Client: The target is GTP cyclohydrolase 1 type 2 from Peptoniphilaceae, possibly just one domain of it, and the binder is a nanobody.

Target sequence: MSYLKVEIFVPKKYVVELANDLNEADILKEGCYDYAFSTMEVEGHWRPLEGANPFDGTVGQVQTRPEVKMEFRIKEEEREEVQRIIDRVHPYEVPVVNYIPLA

Starting nanobody: QWQLVESGGGLVQAGGSLRLSCTASGFIFSLLRMGWYRQTAGNEREWVALIRRSGTIYYADSVKGRFTISRDNAKNTVYLQMNSLKPEDTAVYYCTAIDEEGPYDYSEYWGQGTPVTVSS

The two are predicted to dock like this:
């Protein structure tokens, strides 16, 4: 049985809904505990380049936005369901999600 | 100036149908993630359905099989076809849009809401 670390970068207002949906699917269960996950406040950084779809004077300037990094582990066979839940709740079309094999 | 304008709400008997529409202006509609929420008196807003700009669709379990979300990008409109309505579907229904502005940035927009009452 292989385990993955999941890292989800998400706006803070969606963290509770993500946690609730993940926990309802038994994703956040560890032994005799559920809702087993960690959060970390982070700043997202990016610079829009020519051809990006923002117009408010942000091309060529590094932007920052607060986000939350949610972390937990899953069994490898749970990955598809986890991604499905993330895609429903997360506001972005392509959320930043890392699946990292654990030794 | 952006607008999200819902229509199609009203009073309907249990077992009946309604079709909600939401017309968006001031957006590049094909880039929006569109959805519907509802709110009953004294409760928090609850998610009903969403359709991503890719066309992928999700429903809340309470409406799956009875409600259908669709979009017409040529008309800048998202629809919610509500069939087999129950009294517990009584709520104010809100159209929502999410417009991505960067890899860590977005704006969320809400319509004014359209009331739906399902009588027994």

What does the site look like?

Consultant: It centers on the target's loop from H90 to V96, flanked by helix residues D87 and R88 and by a strand surface around W46. Numbering runs sequentially along each chain and follows no antibody scheme. All structures and binding outcomes here are computed, not measured. Each mutant is compared with the incumbent, the best design so far.

Client: What does Y104T in CDR3 do?

Consultant: It is predicted to be damaging. The tyrosine lies against the target's G44, H45, W46 and E67. Threonine keeps the backbone hydrogen bond to target Y92 but loses H45, and is probably too small to cover this surface well.

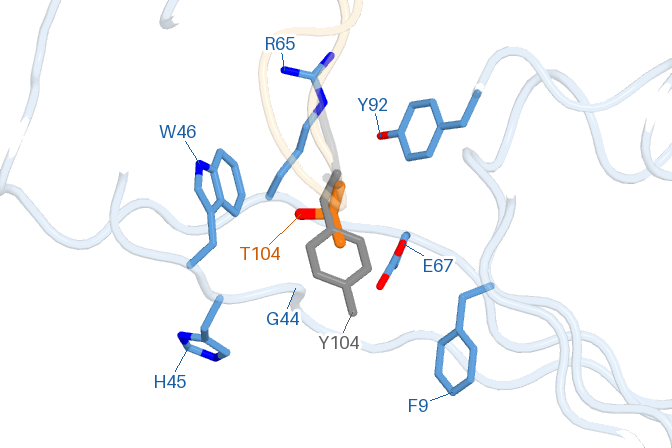
Y104T near target G44, H45, W46 and E67, with the old side chain gray, the new one orange and target residues blue. Only one of the repeated predictions is pictured each time, with dashes for its possible hydrogen bonds; the text goes by what most predictions agree on, which may be fewer bonds.

Client: And Y106R, in the same loop?

Consultant: The calculation strongly disfavors it. Y106 nestles among the target's P11, Y14, P91 and Y92, whereas the arginine mutant has no reliable placement. A patch of proline and tyrosine rings likely suits an aromatic partner better than a flexible, charged one.

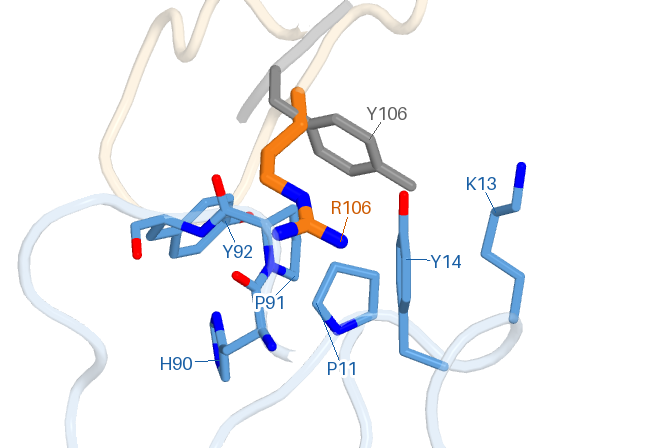
Y106R laid onto the earlier design's pose, beside target P11, Y14, P91 and Y92.

Client: How about L31N, R53D and P103V, one in each CDR?

Consultant: This mutant is predicted to bind far more weakly, and its position on the target is uncertain. In the incumbent, L31 grazes target N53, R53 rests on target E93, and P103 sits against target W46. Aspartate might repel E93 and valine might loosen CDR3, but their effects cannot be separated here.

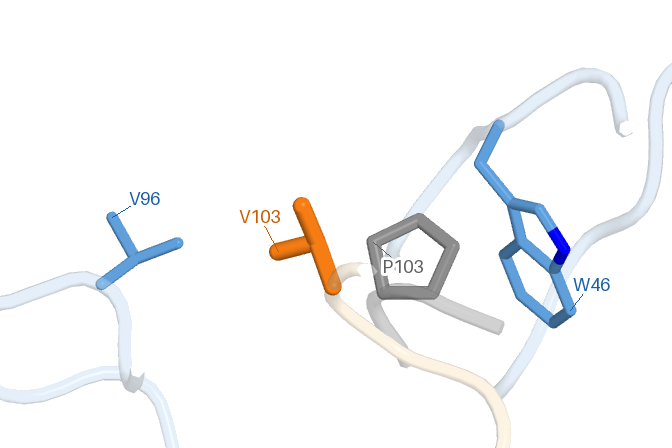
P103V with target W46 and V96.

Client: What happens with R33D in CDR1?

Consultant: It is predicted to be very damaging. R33 donates hydrogen bonds to the backbone of target R88 and H90. Aspartate is shorter and cannot donate to those carbonyl oxygens, which may be why no convincing complex emerges.

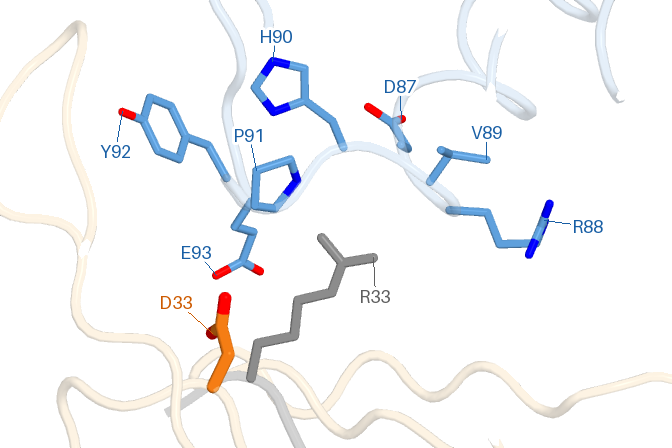
R33D beside the target stretch from D87 to E93.

Client: Suppose R33K, R53A and P103L come together?

Consultant: That combination is heavily disfavored, with no dependable pose. It alters the binder's contacts with the target's R88 and H90 backbone, E93 and W46 all at once, so no single mutation can be blamed from this mutant.

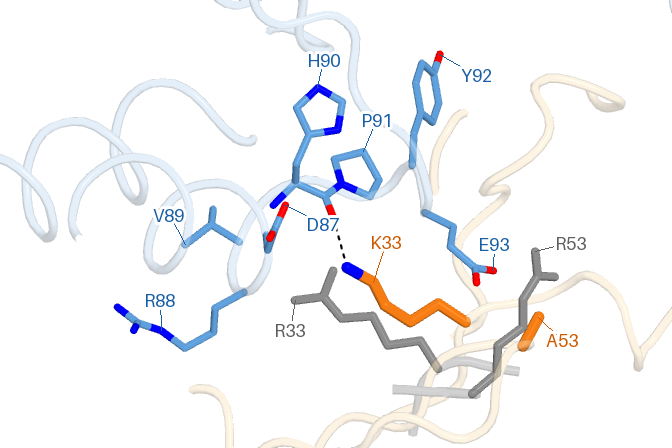
R33K and R53A near target R88, H90 and E93.

Client: What about Y58E in CDR2?

Consultant: Much weaker binding is predicted. The tyrosine ring leans on target D87 and R88, and the glutamate mutant cannot be placed with confidence. Removing the ring while bringing negative charge near D87 plausibly outweighs any attraction to R88.

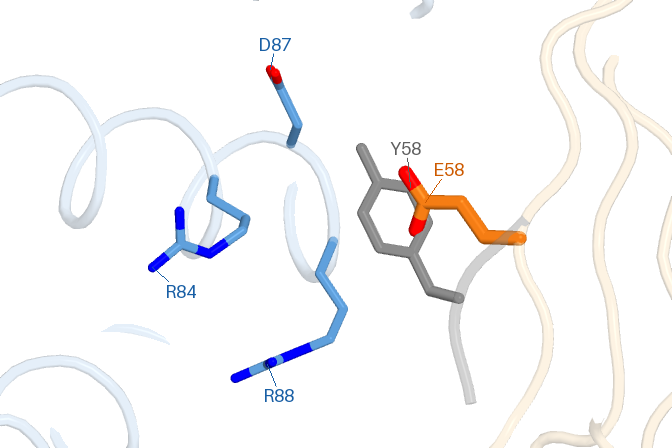
Y58E with target R84, D87 and R88.

Client: How does P103L fare alone?

Consultant: It is predicted to be severely damaging, leaving no well-defined complex. Proline touches target W46 and restricts the CDR3 backbone. Since leucine is also hydrophobic, the loss probably concerns shape or loop geometry. This mutation could suffice to explain the earlier triple containing it, though that does not clear its companions.

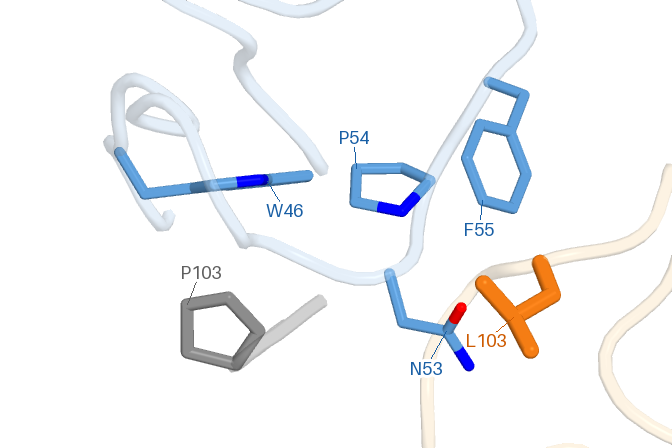
P103L laid onto the earlier design's pose, near target W46, N53, P54 and F55.

Client: And L31Y in CDR1?

Consultant: It is predicted to be tolerated, with essentially no change. Leucine only brushes target N53, while the larger tyrosine settles against both N53 and P54. The added contact at this edge brings no evident gain, so the starting design remains the incumbent.

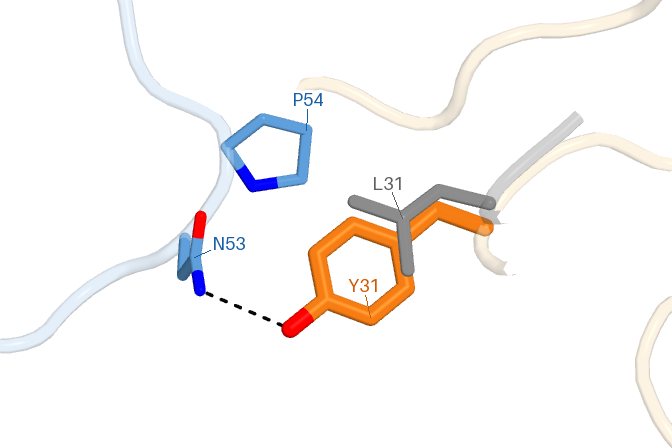
L31Y beside target N53 and P54.

Client: What does R33I give?

Consultant: The calculation disfavors it. Isoleucine finds packing against target Y92 and E93 but gives up the hydrogen bonds to the R88 and H90 backbone. Nonpolar contact apparently does not repay the loss of a donor, although the penalty is smaller than with aspartate.

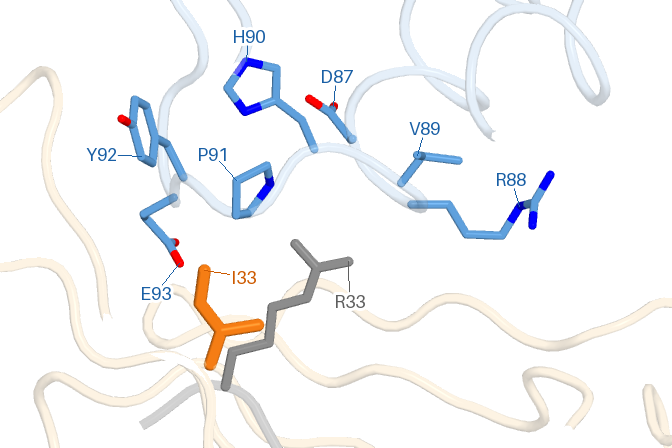
R33I with target R88, H90, Y92 and E93.

Client: What of R33K, Y58D and P103L together?

Consultant: They are predicted to weaken binding greatly, and the pose is unresolved. P103L is already very damaging alone in the calculation, and Y58D replaces the ring beside target D87 with an acid. The result therefore says little about lysine at binder position 33.

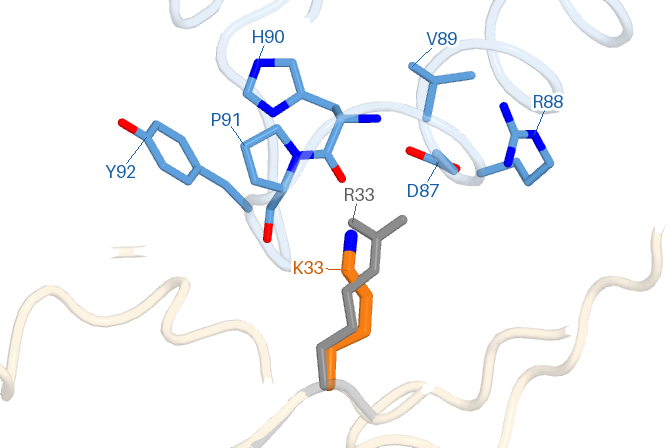
R33K laid onto the earlier design's pose, near target R88, H90 and P91.

Client: How about R53G in CDR2 with E100D and E101L in CDR3?

Consultant: This set is predicted to be advantageous and becomes the incumbent. G53 trades arginine's packing on target E93 for a hydrogen bond from its own backbone. D100 keeps glutamate's contacts with target Y92 and the E93 backbone, adding packing on E93 and a hydrogen bond to the V94 backbone. Binder residue 101 stays marginal, skimming target W46 and N53 instead of P54.

Elsewhere, binder Y104 gains target F9 and V96 while losing H45, and binder S54 loses a hydrogen bond to E93. The loops may be seating more closely, but no individual mutation can take the credit.

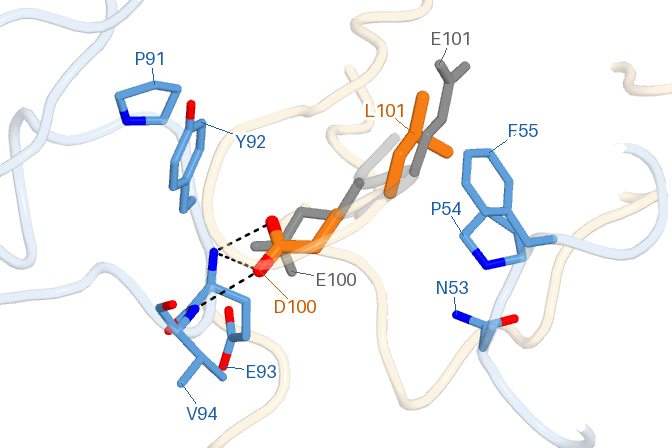
E100D and E101L among target N53, P54, Y92, E93 and V94.

Client: What does Y58E do on this new background?

Consultant: It is again strongly disfavored, without a trustworthy pose. The changes nearby do not rescue it, consistent with a local need for a ring against target D87 and R88.

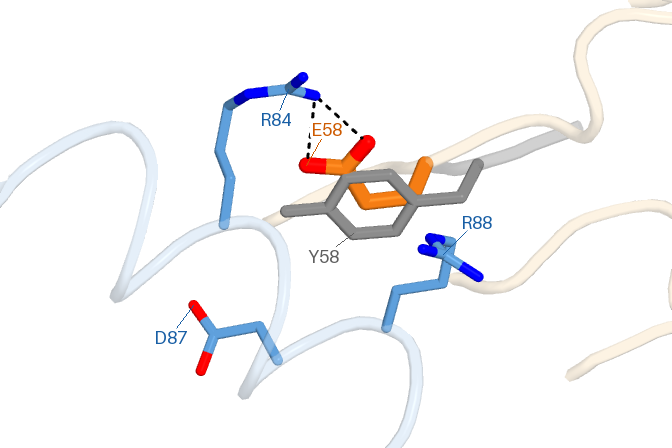
Y58E beside target R84, D87 and R88.

Client: And L50F in CDR2 with D99E and G102R in CDR3?

Consultant: The mutant is predicted to bind far more weakly, and its placement is unclear. In the incumbent, L50 lies against target R88, D99 hydrogen-bonds to target N53, and G102 just reaches target W46. Every replacement is larger, so crowding is plausible, but the responsible change is unknown.

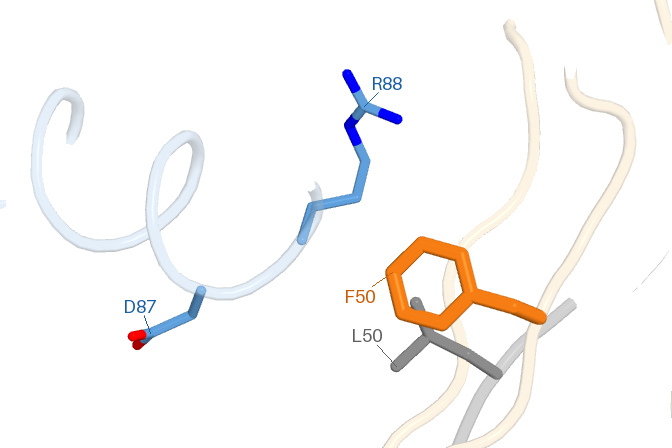
L50F with target D87 and R88.

Client: What is the prediction for D100L?

Consultant: It is predicted to be highly damaging, with no settled binding mode. Leucine cannot reproduce aspartate's hydrogen bonds to the backbone of target E93 and V94. It would likely cover polar backbone groups without giving them a partner.

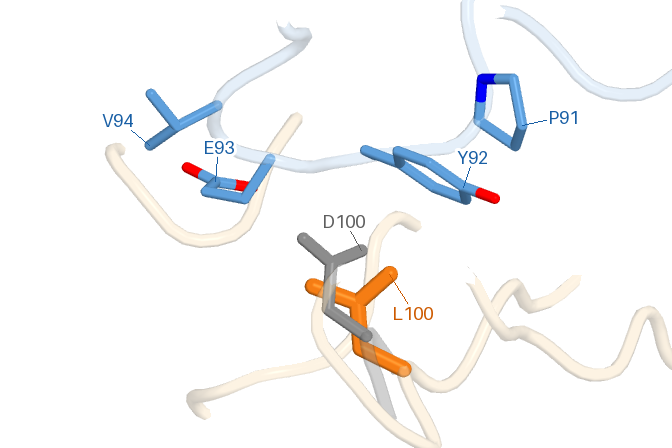
D100L near target P91, Y92, E93 and V94.

Client: How does Y58R compare?

Consultant: Weaker binding is expected. The ring's packing on target D87 and R88 disappears, and arginine finds no lasting contact in return. With both charges disfavored here, the missing ring looks like the common problem.

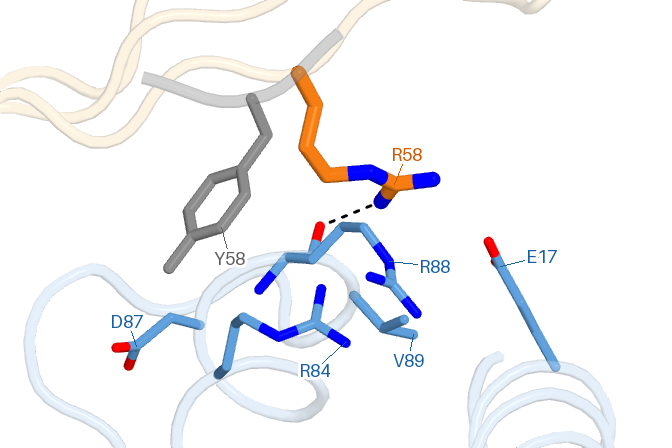
Y58R with target E17, R84, D87 and R88.

Client: And Y58F?

Consultant: The calculation favors it, and it joins the incumbent. Phenylalanine rests on target D87 and R88 just as tyrosine does, so the contacts do not explain the gain. Perhaps the hydroxyl costs something to strip of water while contributing little.

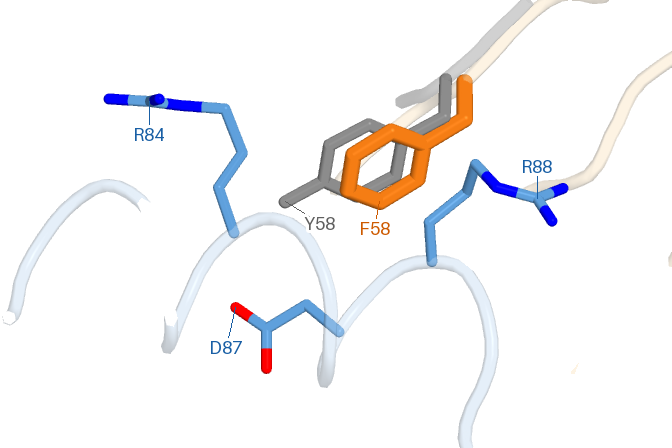
Y58F beside target R84, D87 and R88.

Client: What about D100Q?

Consultant: This mutant is predicted to bind more tightly and takes over as the incumbent. Glutamine retains the hydrogen bonds to the target's E93 and V94 backbone, the packing on Y92 and its own backbone bond to N53. It stops packing on E93, while binder E108 gains a hydrogen bond to target Y14. The position seems to need hydrogen bonding more than negative charge, and a neutral amide may sit more comfortably beside the acidic E93.

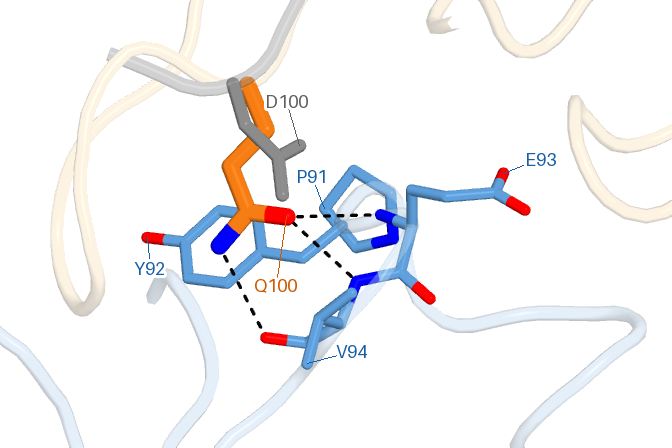
D100Q with target P91, Y92, E93 and V94.

Client: What happens with R33K, G53A and Y104F?

Consultant: Together they are predicted to be tolerated, about level with the incumbent, which stays. K33 keeps the hydrogen bonds to the target's R88 and H90 backbone but loses P91. A53 keeps its backbone bond to target E93 and adds packing there, while F104 preserves tyrosine's contacts and adds target H45. Binder R52 loses its bond to the target's Y92 backbone. These conservative changes seem to preserve the main chemistry, although gains and losses could be cancelling.

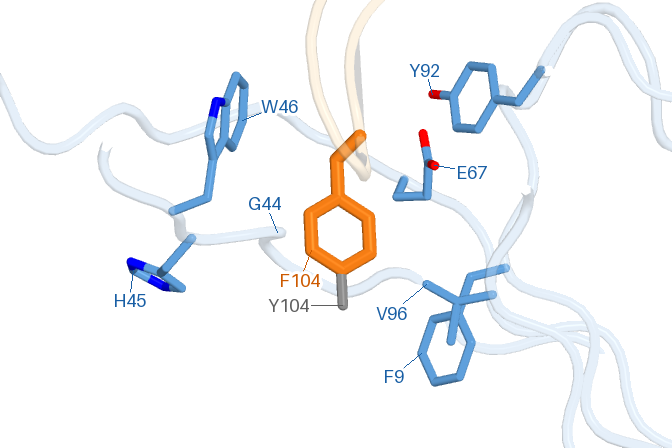
Y104F among target F9, G44, H45, W46, E67 and V96.

Client: Which design comes out best overall?

Consultant: The one carrying R53G, Y58F, E100Q and E101L relative to the start. It is predicted to bind far more tightly than the starting nanobody, with a confidently modelled interface.

Final nanobody: QWQLVESGGGLVQAGGSLRLSCTASGFIFSLLRMGWYRQTAGNEREWVALIRGSGTIFYADSVKGRFTISRDNAKNTVYLQMNSLKPEDTAVYYCTAIDQLGPYDYSEYWGQGTPVTVSS

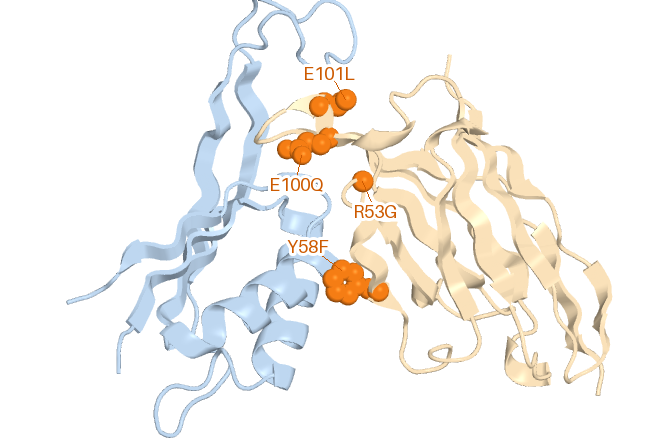
The whole final complex, with the target pale blue, the binder pale orange and side chains that differ from the start as orange spheres.

Client: So what does this target want from a binder?

Consultant: The predictions favor hydrogen-bond partners for the target's exposed backbone from D87 to V94. On the binder, that means a long, positive donor at 33, a polar side chain at 100 with glutamine preferred, and R52, which also forms a salt bridge with target E93 but is never varied here.

Around that core they favor rings: phenylalanine at binder position 58 against the target helix, proline at 103 against target W46, an aromatic at 104 across the strands, and tyrosine at 106 in the proline and tyrosine patch. Binder D105 and E108 add modelled salt bridges to target R65 and K13, also untested by mutation. Small residues fit at binder position 53, though the evidence comes only from combinations, and position 31 accepts tyrosine without benefit.

The predictions argue against charged replacements at binder positions 58 and 106, shrinking 104, replacing the proline at 103, an acid at 33, and purely nonpolar side chains at 33 or 100, where the target's backbone appears to need a polar partner.